How does a small protein hold on to a surface where greasy patches sit among positive charges? Greasy side chains can cover the patches, but a lysine or arginine left without a partner at a buried edge is costly. Acidic side chains can pair with those charges, but only if they reach them. The target here poses this problem: it is an HTH hxlR-type domain-containing protein from Archaea, and domains of this family are known as DNA-binding transcription regulators. The binder is a minibinder of 69 residues. Everything below, structures and outcomes alike, comes from a structural model; the effects are plausible predictions, and none has been measured.

Target sequence: MEVWEDLKNMRNCPIEVSLNYLGKKWTMQIIRDLFNGKKRFSEFLESNPQISTKMLSLRLKELQESGLIKKTVISTTPVKIKYSLTQKGKALNRILFRLAEFSLNNYPNDVYYKAPKSIESDMLNLKDFFEANNF

Starting binder sequence: DDEKKARRRRIKIEILPLAIEAAAESNNGMSSSEIKKYIKEAKKIASRDDSDDADDIDELAAIVFIILD

On the target, the greasy part of the site includes F41, L45, V73, V79, I81 and Y83. The positive charges are R40, K54, K61 and K71, and small polar residues such as S42, T53 and S57 lie among them. The starting binder meets this surface mainly with two helices. From helix 1, I11, I15 and L18 cover L45, T53 and K54, while R7 and R8 reach the region around E46 and P49. From helix 3, D55 and D58 face R40, and I57, A61, A62, F65 and I66 cover the greasy residues and K71. Mutations are made on the best design so far, which at first is this starting binder.

Mutant 1 combines R8Y and D58Q. The predicted effect of the pair on binding, judged against the best design so far, is a large reduction. In that design, binder D58 forms a salt bridge with target R40 and hydrogen bonds to S42 and to the backbone of F41 and S42, while R8 pairs with E46. The model finds no reliable placement for the mutant, so its new contacts cannot be read. A likely factor is that glutamine, being neutral, cannot pair with the charge of R40. Neither mutation is kept.

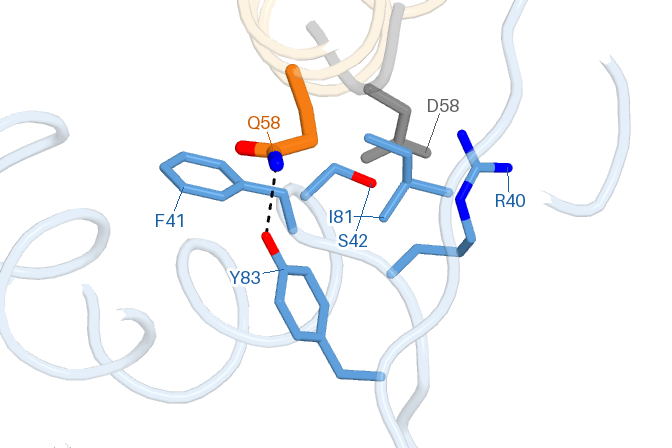
Close-up of D58Q, with the old side chain in gray, the new one in orange and target residues R40, F41, S42, I81 and Y83 in blue. Dashes in these pictures mark polar contacts in a single prediction; the text counts only contacts that most of the models share.

Mutant 2 combines E21Q and D58R. Owing to these mutations, the complex is predicted to weaken greatly. Binder E21 has only a marginal contact with target K54 beforehand, whereas D58 is the residue tied to R40, F41 and S42. Arginine at 58 would bring a positive charge towards the positive R40, which probably repels it. The mutant's pose is again unreliable, and the best design so far is unchanged.

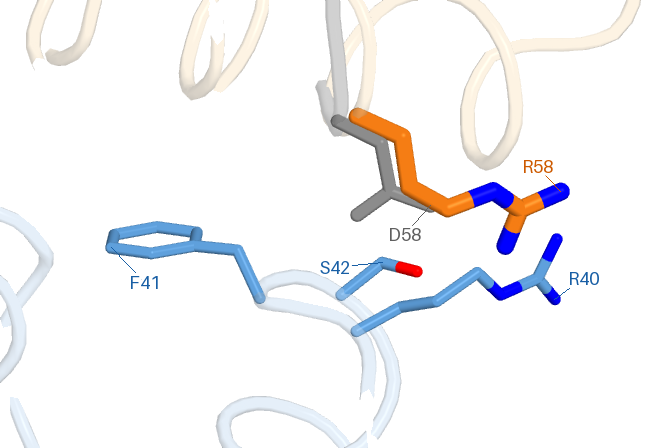
Close-up of D58R, laid onto the earlier design's pose, with target residues R40, F41 and S42.

Mutant 3 combines R7F and D55G. In the presence of both, binding to the target appears strongly diminished in the model. Binder R7 hydrogen-bonds to the backbone of target L45 and P49 and lies against P49; D55 forms a salt bridge with R40. Glycine has no side chain with which to keep that bridge, which may be part of the loss, though phenylalanine at 7 could contribute too. With no dependable pose, the two cannot be separated, and both are dropped.

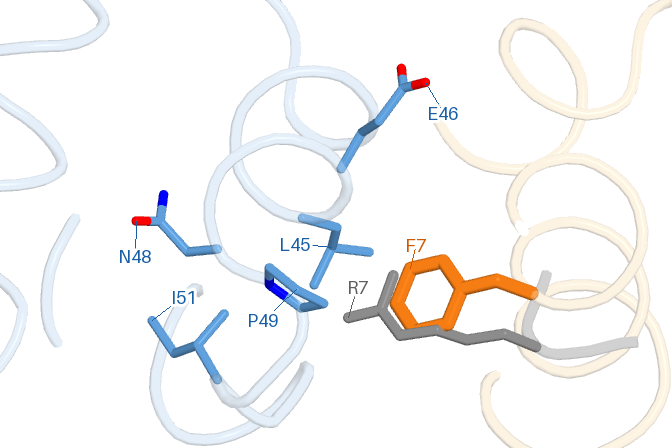
Close-up of R7F, with target residues L45, E46, N48, P49 and I51.

Mutant 4 combines R8Q and D58N. The effect on binding, judged against the best design so far, is again predicted to be a large reduction. Asparagine is almost the same size as aspartate but carries no charge, so the result hints that the charge facing target R40 matters, and not just the shape. The hint is only partial, because R8Q also removes the partner of E46. The model does not settle on a pose, and the starting binder remains the reference.

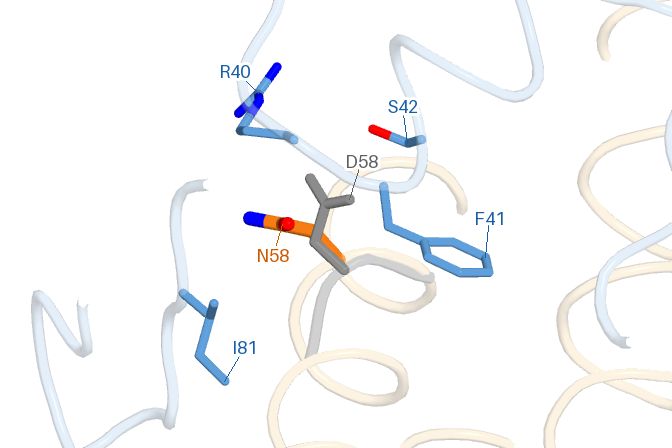
Close-up of D58N, laid onto the earlier design's pose, with target residues R40, F41, S42 and I81.

Mutant 5 combines L18M and A62I. Owing to the two mutations, the complex is expected to weaken greatly. Binder L18 covers target T53 and K54 from helix 1, and A62 sits against V79 and I81 from helix 3. Both replacements are still greasy, so polarity is not the issue. Isoleucine is much bulkier than alanine, however, and may crowd V79 and I81. That remains a guess, since the pose is not trustworthy. Neither mutation is carried forward.

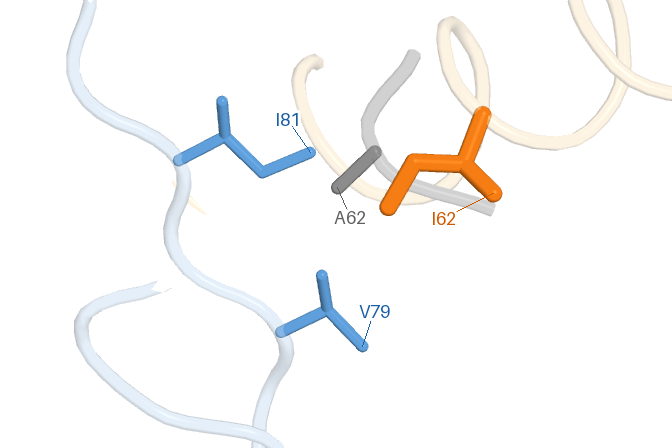
Close-up of A62I, with target residues V79 and I81.

Mutant 6 combines I11F and A61S. In the presence of this pair, binding to the target appears unaffected in the model. F11 still covers target L45 and T53, as I11 does, and S61 still rests against F41, as A61 does. The one recorded loss is a hydrogen bond from binder R7 to the backbone of P49. One greasy side chain replacing another, and one small side chain replacing another, probably explains the even result. With nothing gained, the best design so far stays as it is.

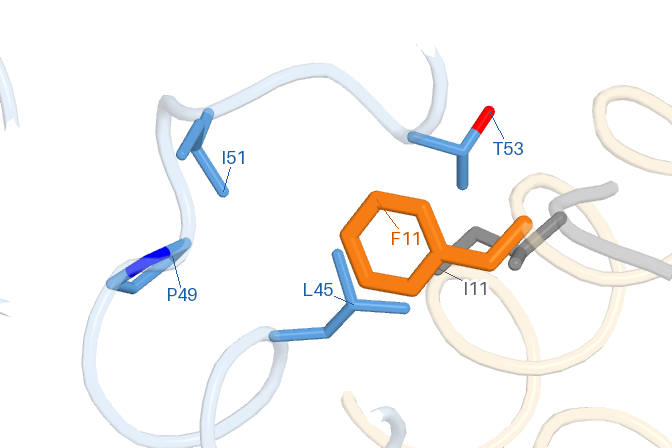
Close-up of I11F, with target residues L45, P49, I51 and T53.

Mutant 7 combines D55G and A61R. Judged against the best design so far, the predicted effect on binding is a large reduction. Position 61 has just accepted serine, but arginine is far larger than either alanine or serine and may not fit beside target F41. D55G is present as well, and it removes the salt bridge with R40, as it does in mutant 3. The model gives no firm pose to decide between the two causes, and neither mutation is kept.

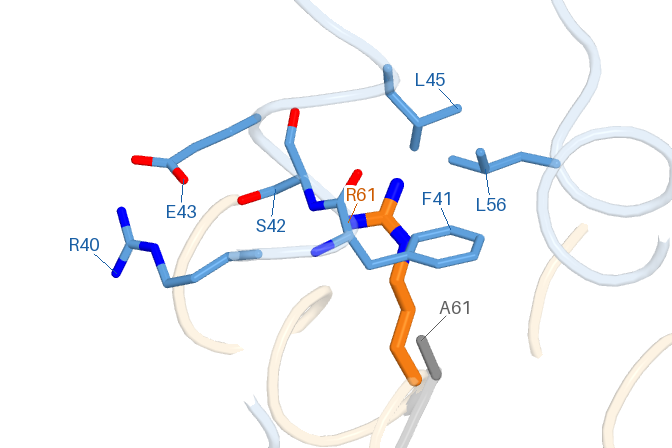
Close-up of A61R, laid onto the earlier design's pose, with target residues R40, F41, S42, E43, L45 and L56.

Mutant 8 combines Y38V and D58S. Owing to these changes, the complex is predicted to weaken greatly. Binder Y38, on helix 2, only grazes target V79 beforehand, so it has little contact to lose. D58 has much more. Serine is small and uncharged, so it cannot replace the salt bridge to R40, whatever hydrogen bonds it might make. The pose is uncertain, and the starting binder still stands.

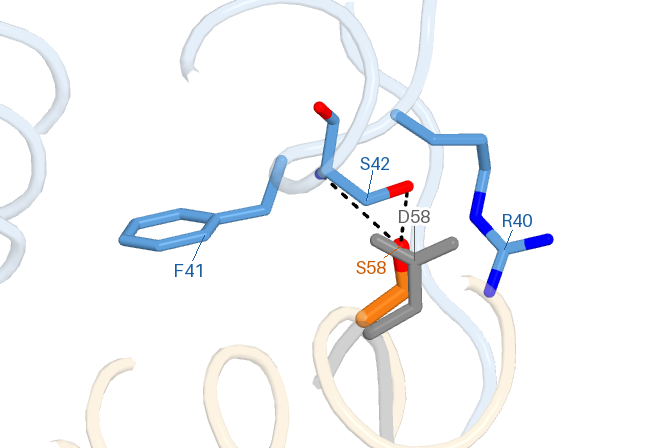
Close-up of D58S, with target residues R40, F41 and S42.

Mutant 9 combines R7K and D58Q. In the presence of both, binding to the target appears strongly diminished, according to the model. This is a second test of D58Q with a different partner. Here position 7 keeps its positive charge and R8 is untouched, yet the loss is as heavy as in mutant 1. The shared mutation is therefore the likelier cause, again perhaps because R40 loses its charged partner. No reliable contacts are available for the mutant, and nothing changes in the best design so far.

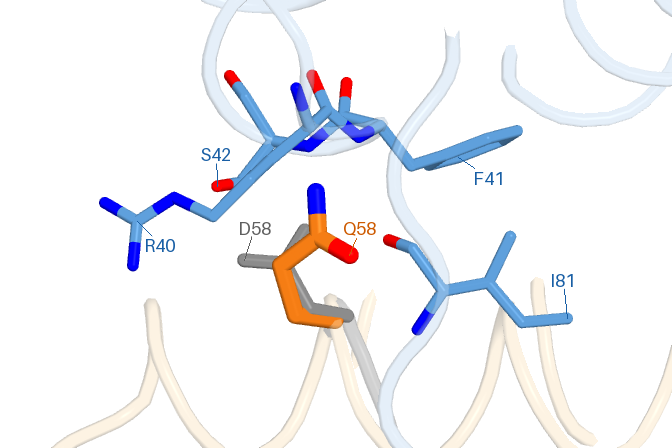
Close-up of D58Q, laid onto the earlier design's pose, with target residues R40, F41, S42 and I81.

Mutant 10 combines R7I and A62G. The predicted effect on binding, judged against the best design so far, is an improvement. The contacts do not explain it easily. I7 makes no lasting contact with the target, so the hydrogen bonds of R7 to the backbone of L45 and P49 disappear, and G62 merely brushes V79 and I81. R8 also lets go of E46, and I11 of L45. The recorded gain is a hydrogen bond from binder E14 to target T53. Which mutation helps is unknown. Both are carried forward, and this mutant becomes the best design so far.

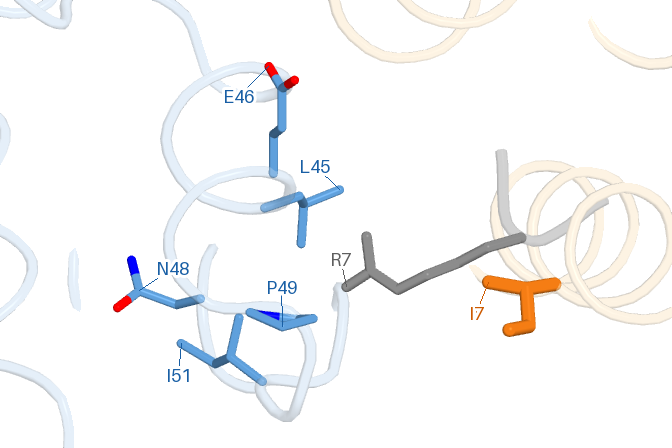
Close-up of R7I, with target residues L45, E46, N48, P49 and I51.

Mutant 11 adds E59Y and F65W to that design. Owing to them, the complex is expected to weaken greatly. Binder E59 lies against target P78, and F65 now covers both K71 and I81. Tryptophan is aromatic like phenylalanine but bulkier, so it may be too large for this spot. Tyrosine at 59 is an equally open suspect, as the model offers no confident placement. Both mutations are dropped.

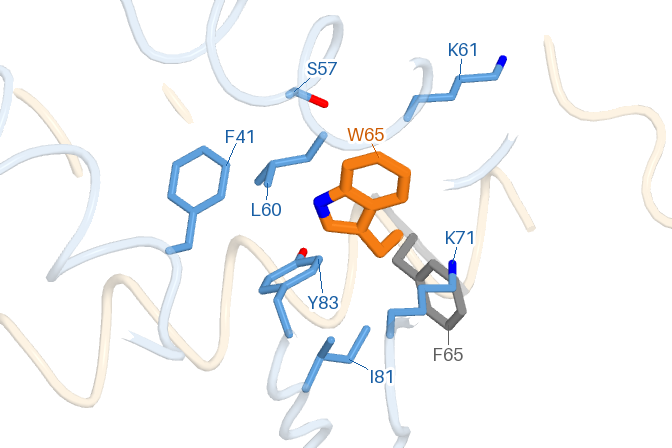
Close-up of F65W, with target residues F41, S57, L60, K61, K71, I81 and Y83.

Mutant 12 combines E21K and D58Y. In the presence of the pair, binding to the target appears strongly diminished in the model. In the best design so far, binder E21 forms a salt bridge with target K54, and D58 still contacts R40 and hydrogen-bonds to S42 and to the backbone of F41 and S42. Each mutation removes an acid from beside a positive target residue, and K21 would even set like charge against like. That probably hurts, though no clear pose confirms it. Neither is kept.

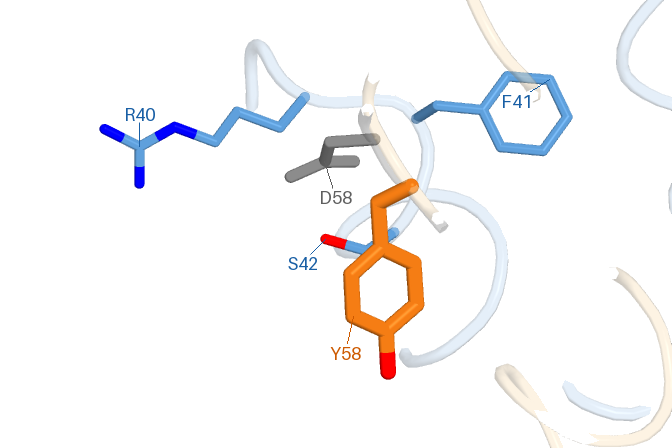
Close-up of D58Y, laid onto the earlier design's pose, with target residues R40, F41 and S42.

Mutant 13 combines E14Q and A54L. The effect on binding, judged against the best design so far, is predicted to be a reduction, though not one of the large ones. Q14 loses the hydrogen bond to target T53 and only skims it. Meanwhile L54 gains contact with S42 and E46, R8 regains its salt bridge with E46, and I11 returns to L45. More contacts, then, do not mean a better prediction. Leucine offers nothing to satisfy the charge of E46, which may be one reason. The mutant is set aside.

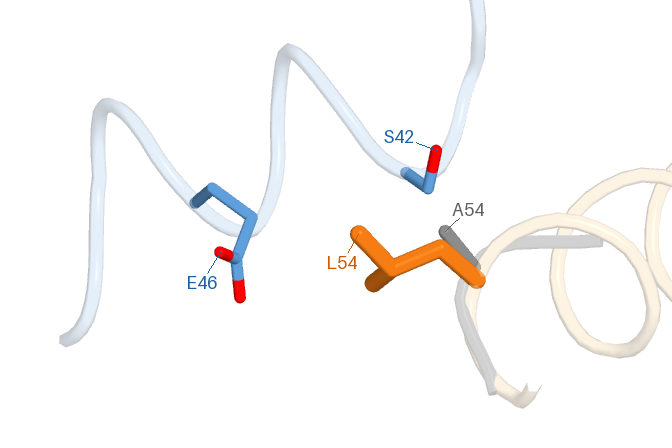
Close-up of A54L, with target residues S42 and E46.

Mutant 14 combines E14D and E21Q. Owing to these mutations, the complex is predicted to weaken, again without a collapse. Aspartate keeps the charge of glutamate but is shorter, and D14 barely reaches T53. Q21 is neutral and loses its hold on K54. Binder F65 also shifts, leaving K71 for F41 and S57, while I11 regains L45. The shorter acid and the missing charge may both contribute. The best design so far keeps E14 and E21.

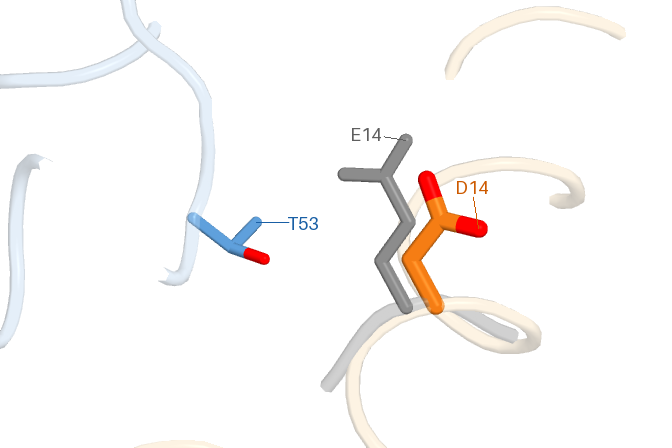
Close-up of E14D, with target residue T53.

Mutant 15 combines Y38F and I57M. In the presence of both, binding to the target appears strongly diminished in the model. M57 stays against target S42 but loses F41, which I57 also covers, and F38 no longer has even the light contact that Y38 makes with V79. F65 again moves from K71 to F41 and S57. These are modest changes beside so large a predicted loss, so the contacts leave much of it unexplained. Neither mutation is carried forward.

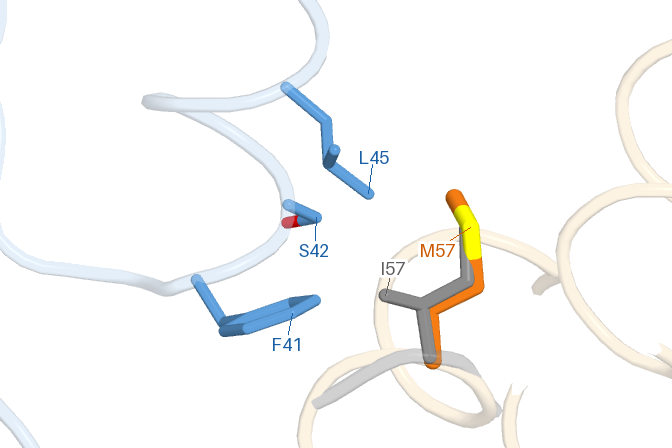
Close-up of I57M, with target residues F41, S42 and L45.

Mutant 16 combines E14H and I15S. Judged against the best design so far, the predicted effect on binding is a large reduction. H14 has no steady contact, so the hydrogen bond to T53 is gone. S15 still touches T53, but serine is smaller and more polar than isoleucine and probably covers the surface less well. R8 regains its salt bridge with E46, and this does not rescue the mutant. Both mutations are rejected.

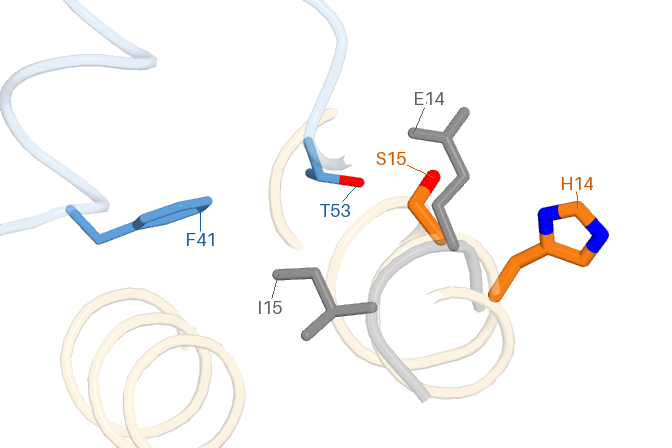
Close-up of I15S and E14H, with target residues F41 and T53.

Mutant 17 combines E21I and I63M. Owing to them, the complex is expected to weaken greatly. Isoleucine at 21 cannot form a salt bridge with target K54, a likely cost. I63M swaps one greasy residue for another against V79, but its share of the loss cannot be ruled out, because the model does not place the mutant reliably. The best design so far is still the one carrying R7I and A62G.

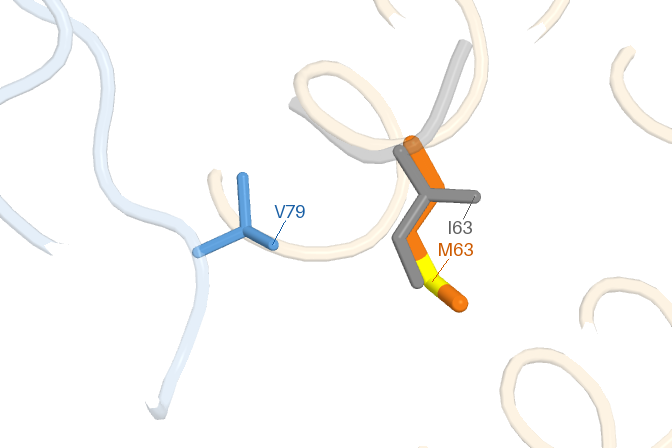
Close-up of I63M, with target residue V79.

Mutant 18 combines E59Q and F65M. In the presence of both, binding to the target appears enhanced in the model. Q59 keeps the contact with target P78. M65 leaves the side chain of I81 and settles against S57, L60 and K61, while its backbone hydrogen-bonds to K71. L68 also gains contact with K61, and I57 gives up F41. Methionine is slim and flexible, which may suit this stretch of the target's helix, but E59Q is not tested separately. Both join R7I and A62G in the new best design so far.

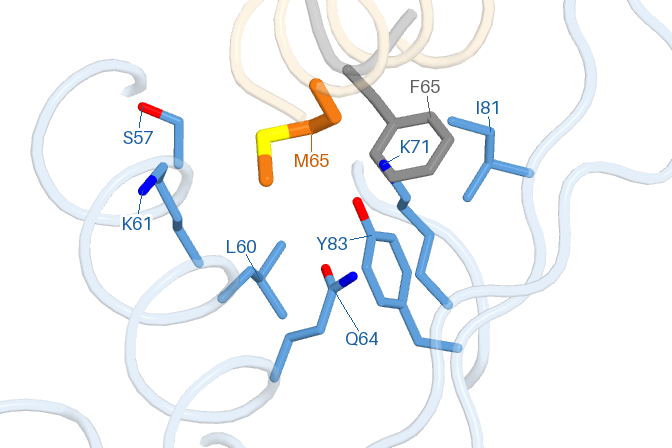
Close-up of F65M, with target residues S57, L60, K61, Q64, K71, I81 and Y83.

Mutant 19 combines K5R and A61G. The predicted effect on binding, judged against the best design so far, is neutral. Neither K5 nor R5 holds any steady contact with the target, and both carry the same charge. G61 only skims F41, where A61 rests against it; the difference in size is small, which may be why little changes. Neither mutation is adopted.

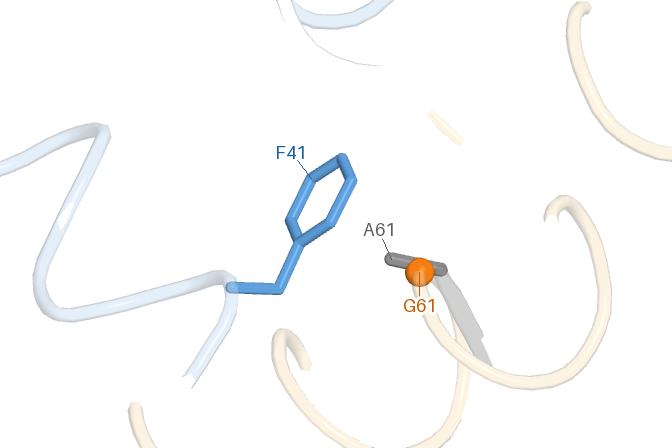
Close-up of A61G, with target residue F41.

The best design overall is therefore mutant 18, which differs from the starting binder by R7I, E59Q, A62G and F65M. It is predicted to bind far better than the start, and the model is confident of its interface.

Final binder sequence: DDEKKAIRRRIKIEILPLAIEAAAESNNGMSSSEIKKYIKEAKKIASRDDSDDADDIDQLAGIVMIILD

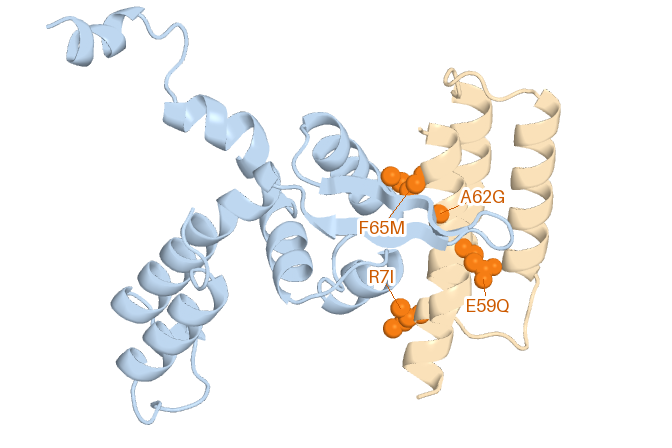
The whole final complex, with the target in pale blue, the binder in pale orange and the side chains that differ from the start shown as orange spheres.

What, then, do the predictions favor against this target? Above all, an acid at binder position 58. In the final model D58 pairs with R40 and hydrogen-bonds to S42 and to the backbone of F41 and S42. Glutamine, asparagine, serine, tyrosine and arginine there all coincide with large predicted losses. Each comes with a second mutation, so the proof is incomplete, but the partners vary and the result does not. D55 may help with R40 as well, since both mutants with glycine there do badly.

On helix 1, glutamate is favored at 21, where it pairs with K54; glutamine, lysine and isoleucine all accompany losses. Glutamate also looks best at 14, although its hydrogen bond to T53 is absent from the final list of contacts. I15 and L18 supply greasy cover for T53 and K54, and position 11 seems to accept either isoleucine or phenylalanine.

On helix 3, position 61 wants a small residue beside F41: alanine, serine and glycine all appear acceptable, while arginine appears only in a failing pair. Position 62 follows a similar pattern, with glycine in an improved design and isoleucine in a much weaker one. Position 65 favors a slim, greasy methionine over phenylalanine, at least alongside E59Q, and tryptophan fares poorly in its one test. I57, I63 and I66 add greasy contacts to S42, V79 and I81, and D69 pairs with K71, though D69 and I66 are never varied.

What to avoid follows from the same chemistry: losing the acids that face R40 and K54, putting positive charge in their place, and adding bulk at 61 or 62. It is also unwise to count contacts. The salt bridge between R8 and E46 returns in two weakened mutants and is missing from the best design, so the predictions favor well-placed partners over numerous ones.